# Point mutations in a minibinder against a Marinomonas VOC domain-containing protein

An arginine on a helix of the VOC domain-containing protein from Marinomonas marked one edge of the site studied here. The rest of the site combined hydrophobic helix residues with loops and strands carrying both acidic and basic side chains. The starting design was a helical minibinder of 82 residues. Every structure was computed and every binding outcome inferred from those structures, with nothing measured.

Target sequence: MIKRFDGMVLTVSDVVRSQAFYKTVFNMEPITEGSCKGVRFEEQTIWLQSIGEELRHHALEGASHIVLLTILPPETLSEHFQSLQVELLEPPKDQGTFVMFLMHDLDRNLIAVKSLKQDD

Starting design: PWWREIFAEPPGPEDFDAYAVKLYQAAMRIAKEGGEDAEPAYLDLREVIRERVGDADLRARLLALLDEDFATAMRWWREDNS

The predicted pose of the binder on its target:
Amino acid sequence: MIKRFDGMVLTVSDVVRSQAFYKTVFNMEPITEGSCKGVRFEEQTIWLQSIGEELRHHALEGASHIVLLTILPPETLSEHFQSLQVELLEPPKDQGTFVMFLMHDLDRNLIAVKSLKQDD
Amino acid sequence: PWWREIFAEPPGPEDFDAYAVKLYQAAMRIAKEGGEDAEPAYLDLREVIRERVGDADLRARLLALLDEDFATAMRWWREDNS
């Protein structure tokens, strides 16, 4: 049946600027296929669509919630976000096997990043 | 002020994407911390960019992003606090 989550469409105010944001903050790869632009990581894609050009025409700023998982240790991820002046919505939250970092993208879409703790 | 540390080391043109993120976050934080009184901090950060960024094209692009992002940050702050 379904093998994995393959991708999603995210509505943004500025496609090119959002591509650069996701590349810089999350180290995702900018891609362009035909007229479509997005970012790719592993085998998944976030396609970026401009507010005026979205098929639905009703998405509001901050309508999306994205949950990401990284194998980067929490300390490494925290240093990376601090170096970019990323403002977390709350202090990183220790939830047992991972630490959760909560932030916004350029359009106030909610992004939660789960950083797996190192067991060795 | 904490925003001045963003430009403790002058950026070059290759640093644009990283500084675009830093300025977006700074604009959001300035608006959040200052509210109705945020403008002096924003104007000080503008002046820091004018003083510390030597490359004319980079400086103009970063100033434009800061101005757009601060306007957006203040719109969101007003909506959130209405």
């Amino acid at each position: 049946m379904i093998k994995r989550f393959d991708g999603m469409v995210l509505t943004v105010s500025d496609v090119v600027r959002s591509q650069a944001f996701y590349k810089t903050v999350f180290n995702m790869e900018p891609i362009t296929e035909g007229s479509c632009k997005g970012v790719r990581f592993e085998e998944q894609t976030i396609w970026l669509q401009s507010i005026g050009e979205e098929l639905r025409h009703h998405a509001l700023e901050g309508a999306s919630h994205i949950v990401l998982l990284t194998i980067l240790p929490p300390e490494t991820l925290s240093e990376h976000f601090q170096s970019l002046q990323v403002e977390l919505l709350e202090p990183p939250k220790d939830q047992g096997t991972f630490v959760m970092f909560l932030m916004h993208d350029l359009d106030r879409n909610l992004i939660a990043v789960k950083s797996l703790k190192q067991d060795d | 002020p904490w925003w001045r540390e963003i430009f403790a080391e002058p950026p070059g043109p290759e640093d644009f994407d990283a500084y675009a993120v830093k300025l977006y976050q700074a604009a959001m934080r300035i608006a959040k911390e200052g509210g109705e009184d945020a403008e002096p901090a924003y104007l000080d950060l503008r002046e820091v960019i004018r003083e510390r960024v030597g490359d004319a094209d980079l400086r103009a692009r970063l100033l434009a992003l800061l101005d757009e992002d601060f306007a957006t940050a203040m719109r969101w702050w007003r909506e959130d606090n209405s």

The binder met the target mainly through helices 2 and 4. On helix 2, V21 lay against target F21, T24 and V25, while K22, Y24 and Q25 reached target residues 83–87 and 105–106. Helix 4 formed salt bridges from D69 to target R17, R75 to target E61 and D80 to target R108. Each step made one binder mutation in the template, meaning the best design so far, and was compared with it.

## Step 1: R29Y

Binder R29, on helix 2, only grazed target E87. Replacing it with tyrosine gave a predicted loss. Y29 found no steady partner, and binder W2 took over from I6 against target Q85. The mutation may have removed a useful positive charge near E87, so arginine stayed.

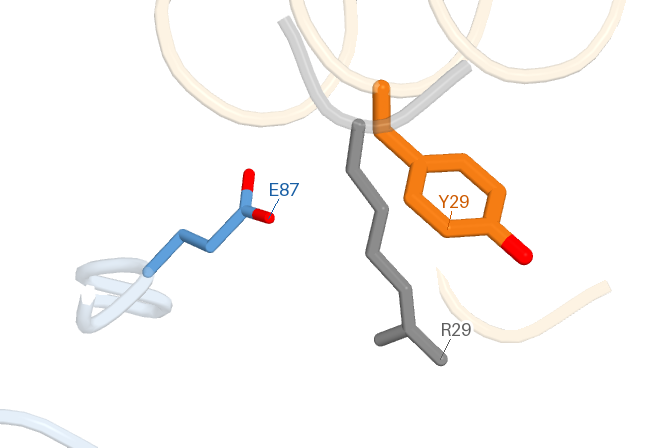
R29Y is shown with target E87, with the old side chain gray, the new one orange and target residues blue, as in all close-ups. Throughout, dashed lines are the polar contacts of just the one model drawn; the text goes by what most predictions agree on, which may be fewer bonds.

## Step 2: A18V

A18, also on helix 2, made marginal contact with target T24 and L84. Computed binding went up with valine, and this design became the template. V18 touched the same residues just as lightly, so the contacts did not explain the gain. A somewhat larger nonpolar group may have filled the edge of the interface better.

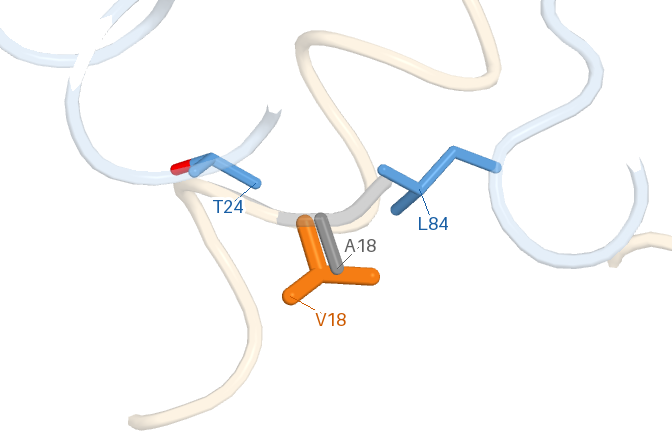
A18V is shown beside target T24 and L84.

## Step 3: M28E

M28 on helix 2 had no persistent contact with the target. Glutamate here was predicted to be strongly deleterious and was discarded. E28 brushed target R108 without forming a salt bridge. It plausibly placed a charge where water was partly excluded and no partner compensated for it.

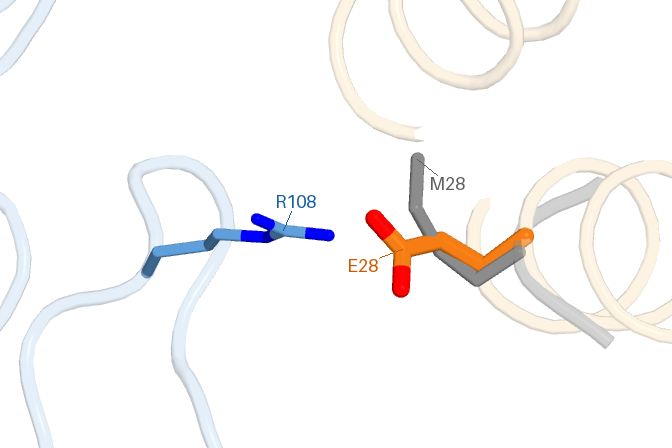
M28E is shown with target R108.

## Step 4: K22H

In the template, K22 on helix 2 lay along target L84 and Q85. Histidine produced a large predicted loss, and lysine was retained. H22 kept both contacts and added a hydrogen bond to the L84 backbone, but binder V21 lost its packing against target F21. The rigid ring may have disturbed the seating of the helix where a flexible lysine could adapt.

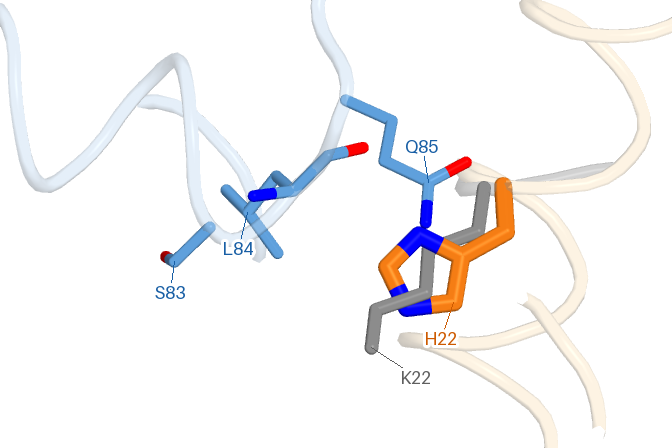
K22H is shown against target S83, L84 and Q85.

## Step 5: D69E

D69 on helix 4 formed a salt bridge with target R17. Lengthening it to glutamate was expected to hurt severely, so the template stood. E69 still made the bridge, but binder L65 no longer rested on R17. The extra methylene probably changed the geometry around the arginine, making charge alone insufficient.

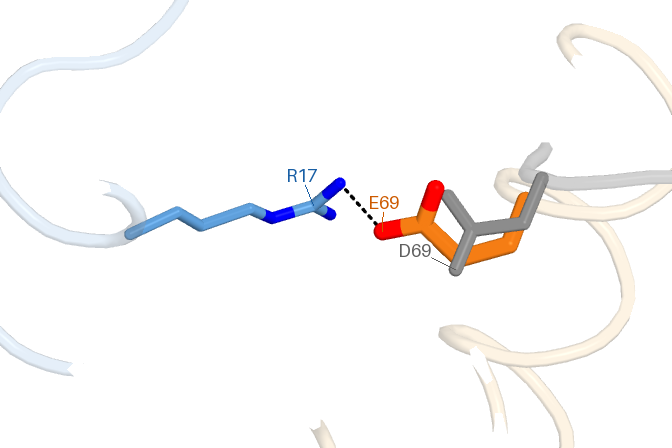
D69E is shown with target R17.

## Step 6: K32R

K32 on helix 2 was paired with target E87 in a salt bridge. The exchange for arginine was predicted to be neutral and was not carried forward. R32 formed the same bridge, suggesting that either long, basic side chain could serve.

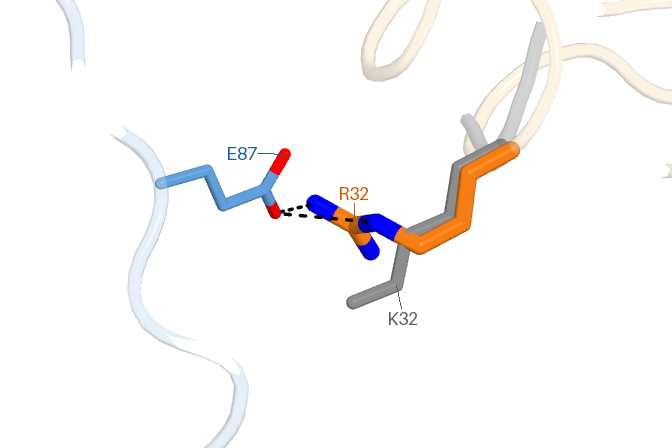
K32R is shown with target E87.

## Step 7: L65D

L65 on helix 4 packed against target R17. With aspartate in its place, computed binding went down, and the mutation was dropped. D65 stayed against R17 and formed a salt bridge with it, binder E68 added another, and binder V21 lost contact with target F21. The added ion pairs apparently did not make up for leucine's nonpolar surface, perhaps because R17 already had an acidic partner.

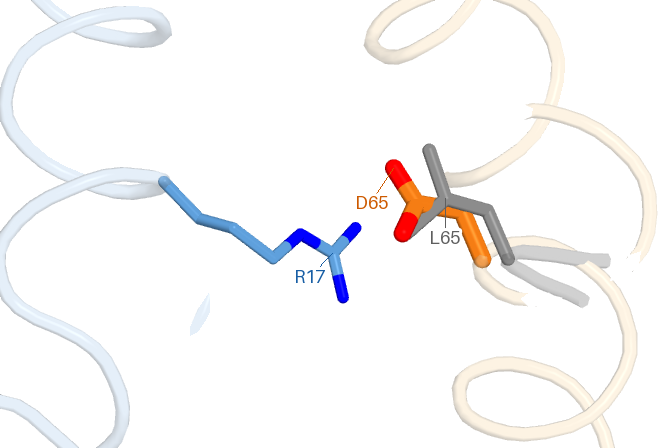
L65D is shown next to target R17.

## Step 8: D69S

Binder D69, the salt-bridge partner of target R17, was next changed to serine. The result was a predicted loss, though a smaller one than with glutamate. S69 scarcely reached R17, which paired with binder E68 instead. Together, the two substitutions suggested that this position needed both the charge and the short reach of aspartate, which was kept.

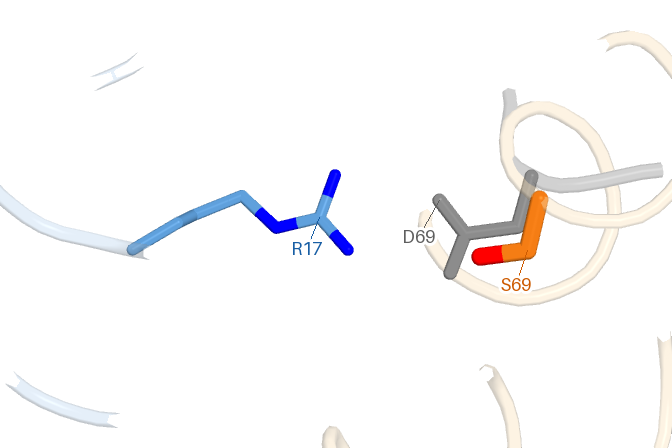
D69S is shown next to target R17.

## Step 9: L65R

The leucine resting on target R17, binder L65, was replaced with arginine. Computed binding was essentially unchanged, and leucine remained. R65 packed on R17 despite bringing like charges close together, while binder V21 again lost target F21. Arginine's long aliphatic stem may have stood in for leucine, which the short aspartate could not do.

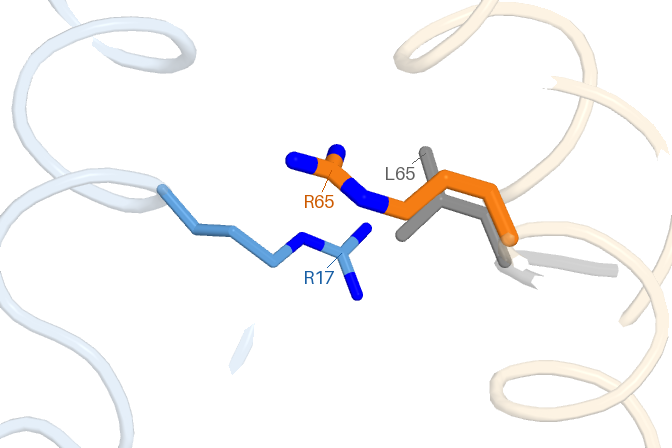
L65R is shown against target R17.

## Step 10: D80Y

D80, near the end of helix 4, made a salt bridge with target R108. A large predicted loss followed its mutation to tyrosine, which was rejected. Y80 held no steady contact with the target. The likely cost was the loss of the ion pair, with no ring packing to replace it.

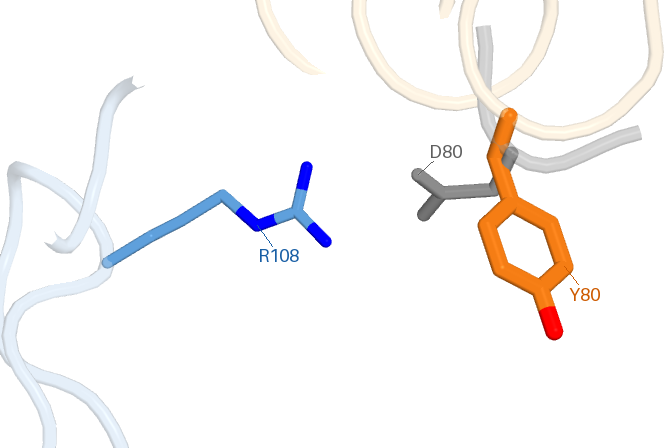
D80Y is shown with target R108.

## Step 11: L65A

Binder L65, which covered part of target R17, was shortened to alanine. This was predicted to be deleterious and was not kept. A65 made no lasting target contact. Across the variants at this position, leucine and arginine fared better than aspartate and alanine, consistent with a need for a sizeable aliphatic surface against R17.

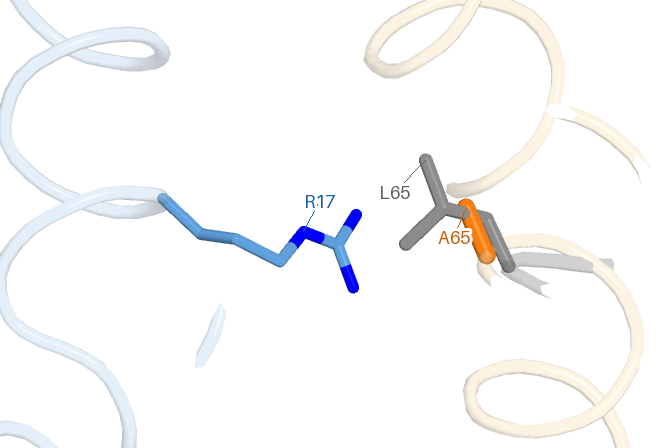
L65A is shown with target R17.

## Step 12: V18I

Binder V18 lightly touched target T24 and L84. Isoleucine gave neither a predicted gain nor a loss, so valine stayed. I18 made the same faint contacts, and the bridge from binder K32 to target E87 disappeared. Any benefit of size at this position seemed to level off at valine.

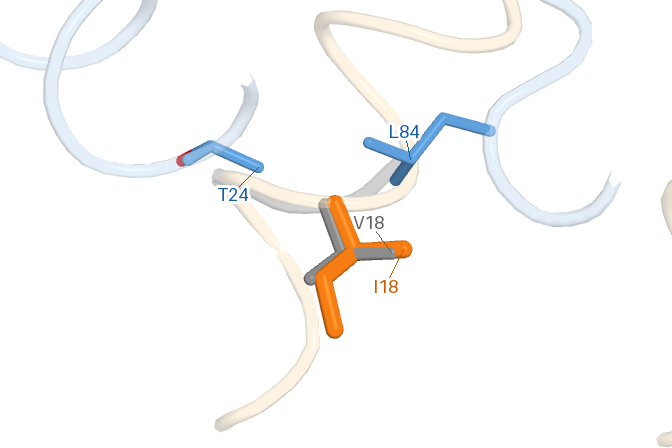
V18I is shown beside target T24 and L84.

## Step 13: D17W

Binder D17, early in helix 2, skimmed target A20 and T24. Computed binding fell sharply with tryptophan, and the template was unchanged. W17 packed on target V16, R17 and A20, and binder R29 gained a salt bridge to target E87, but binder V21 came away from target V25. The bulky indole may have won peripheral contact at the expense of the central fit.

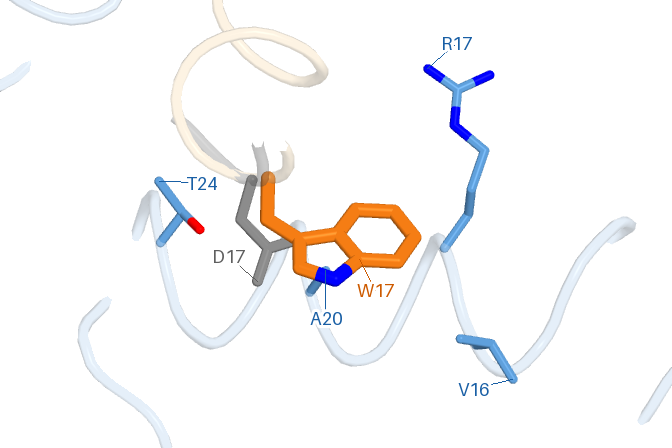
D17W is shown with target V16, R17, A20 and T24.

## Step 14: Y24A

Y24 on helix 2 hydrogen-bonded to the backbone of target D105 and packed on target L106. Truncation to alanine was predicted to make little difference and was not adopted. A24 only brushed target R17 and L106, while binder R29 formed a salt bridge with target E87. Either that bridge compensated, or tyrosine had contributed little on balance despite its contacts.

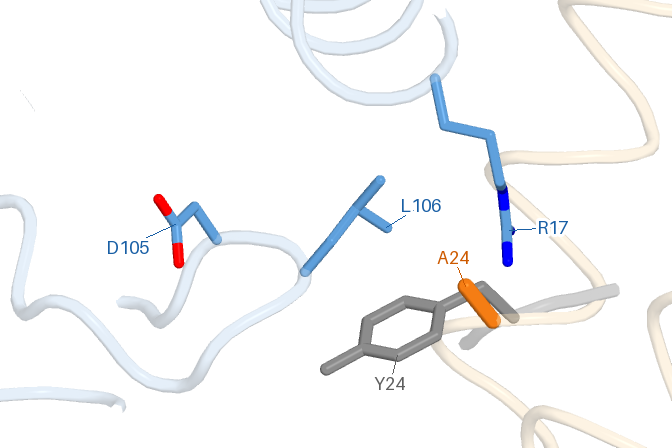
Y24A is shown with target R17, D105 and L106.

## Step 15: D80Q

Binder D80, paired with target R108, was changed to glutamine. The mutation was expected to hurt, though less than tyrosine had, and aspartate was retained. Q80 kept only a glancing contact with R108. Both uncharged replacements had lost the salt bridge, which pointed to the negative charge as the useful feature.

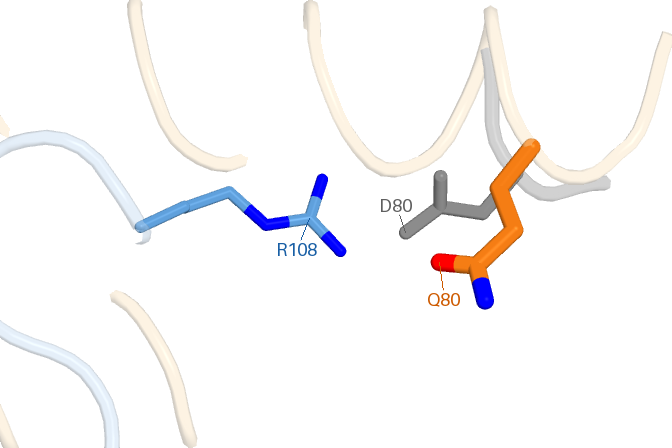
D80Q is shown next to target R108.

## Step 16: Y24F

Binder Y24, with its hydrogen bond to the target D105 backbone and its packing on L106, was mutated to phenylalanine. This gave a predicted gain and a new template. F24 gave up the hydrogen bond and packed on target F21, D105 and L106. Burying the tyrosine hydroxyl may have cost about as much as the ring contributed, which would explain why removing both was neutral and removing only the hydroxyl was favorable.

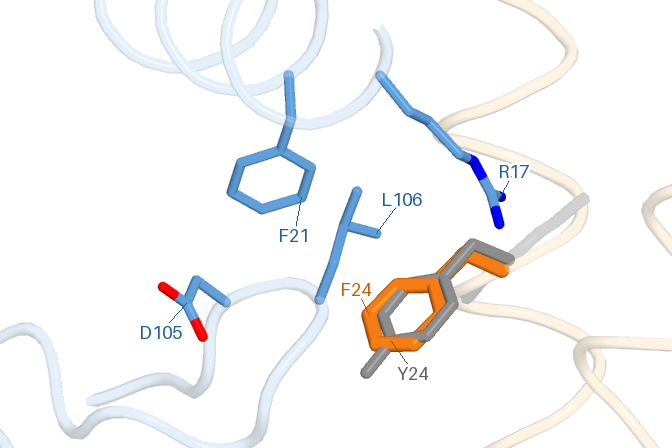
Y24F is shown among target R17, F21, D105 and L106.

## Step 17: M28E

Binder M28, still without a steady target contact, was changed to glutamate in the template that now carried F24. Computed binding went down again, less steeply than in step 3, and methionine stayed. E28 grazed target H104 and R108 but formed no salt bridge. An uncompensated charge remained a plausible cause, although methionine may also have supported the binder's own fold.

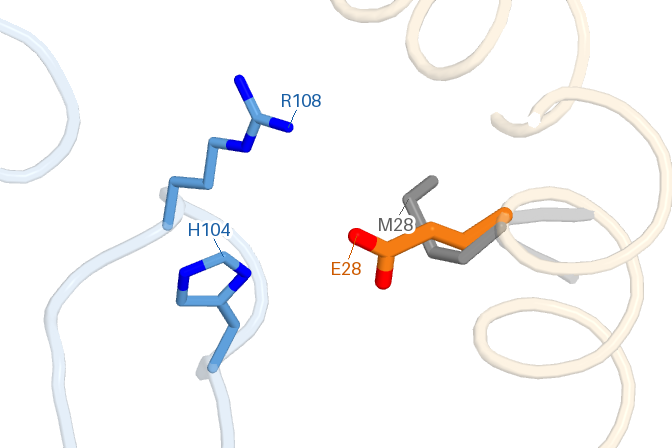
M28E is shown with target H104 and R108.

## Step 18: Q25Y

Q25 on helix 2 packed on target Q85 and V86 and hydrogen-bonded to the backbone of target E87. Tyrosine was predicted to be beneficial and was carried forward. Y25 packed on target F21, Q85, V86 and E87, and its hydrogen bond went to the backbone of target H104. The ring probably filled the space between F21 and residues 85–87 more completely, while its hydroxyl reached a suitable polar partner.

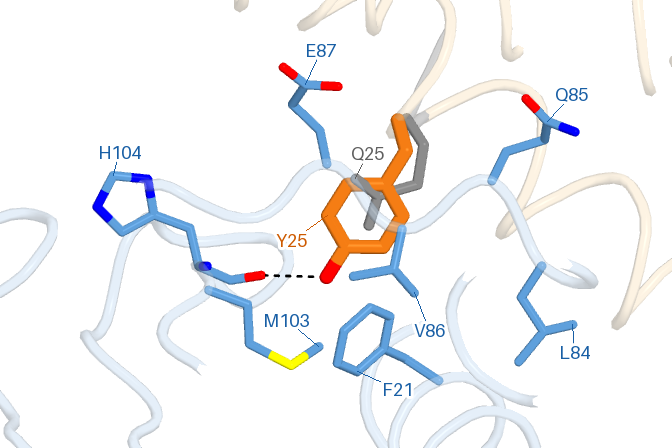
Q25Y is shown among target F21, L84, Q85, V86, E87, M103 and H104.

## The resulting design

The best design carried A18V, Y24F and Q25Y, all on helix 2. It showed a large predicted gain over the starting design, and its interface was modelled with confidence. In this model binder F24 lay on target D105 and L106, while V21 and Y25 packed on target F21.

Final design: PWWREIFAEPPGPEDFDVYAVKLFYAAMRIAKEGGEDAEPAYLDLREVIRERVGDADLRARLLALLDEDFATAMRWWREDNS

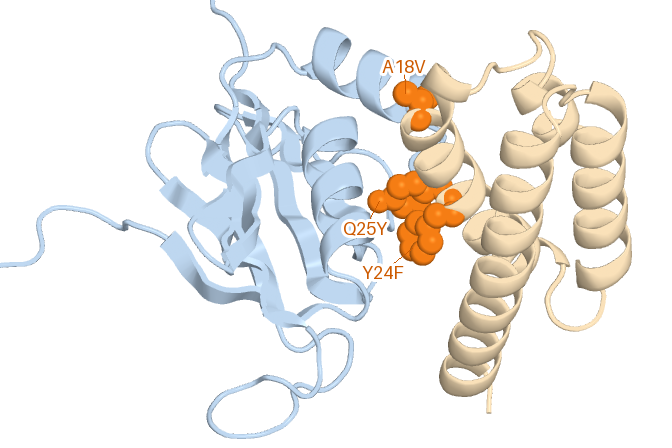
The final complex is shown with the target pale blue, the binder pale orange and the side chains that differ from the start as orange spheres.

## What the predictions favor at this site

The predictions favored a largely nonpolar center on binder helix 2. V21 covered target F21, T24 and V25, although it was never varied. Position 24 did best with phenylalanine against target L106, and position 25 with a tyrosine that both packed on target F21 and reached the H104 backbone. Valine or isoleucine suited position 18, and lysine was preferred to histidine at position 22.

Around this center, the predictions favored charges matched to the target: aspartate at binder position 69 for R17, aspartate at 80 for R108, and basic residues at 29 and 32 near E87. Position 65 needed a side chain with enough aliphatic surface to lie against target R17. Binder R75 and W76 engaged target E61, and I6 touched target Q85, but these were untested.

The changes to avoid were glutamate at binder position 28, tryptophan at 17, tyrosine at 29, short side chains at 65, a longer acid at 69, and loss of the charge at 69 or 80. An added hydrogen bond or salt bridge did not by itself raise predicted binding, and several mutations that added one were predicted losses in which existing packing had loosened.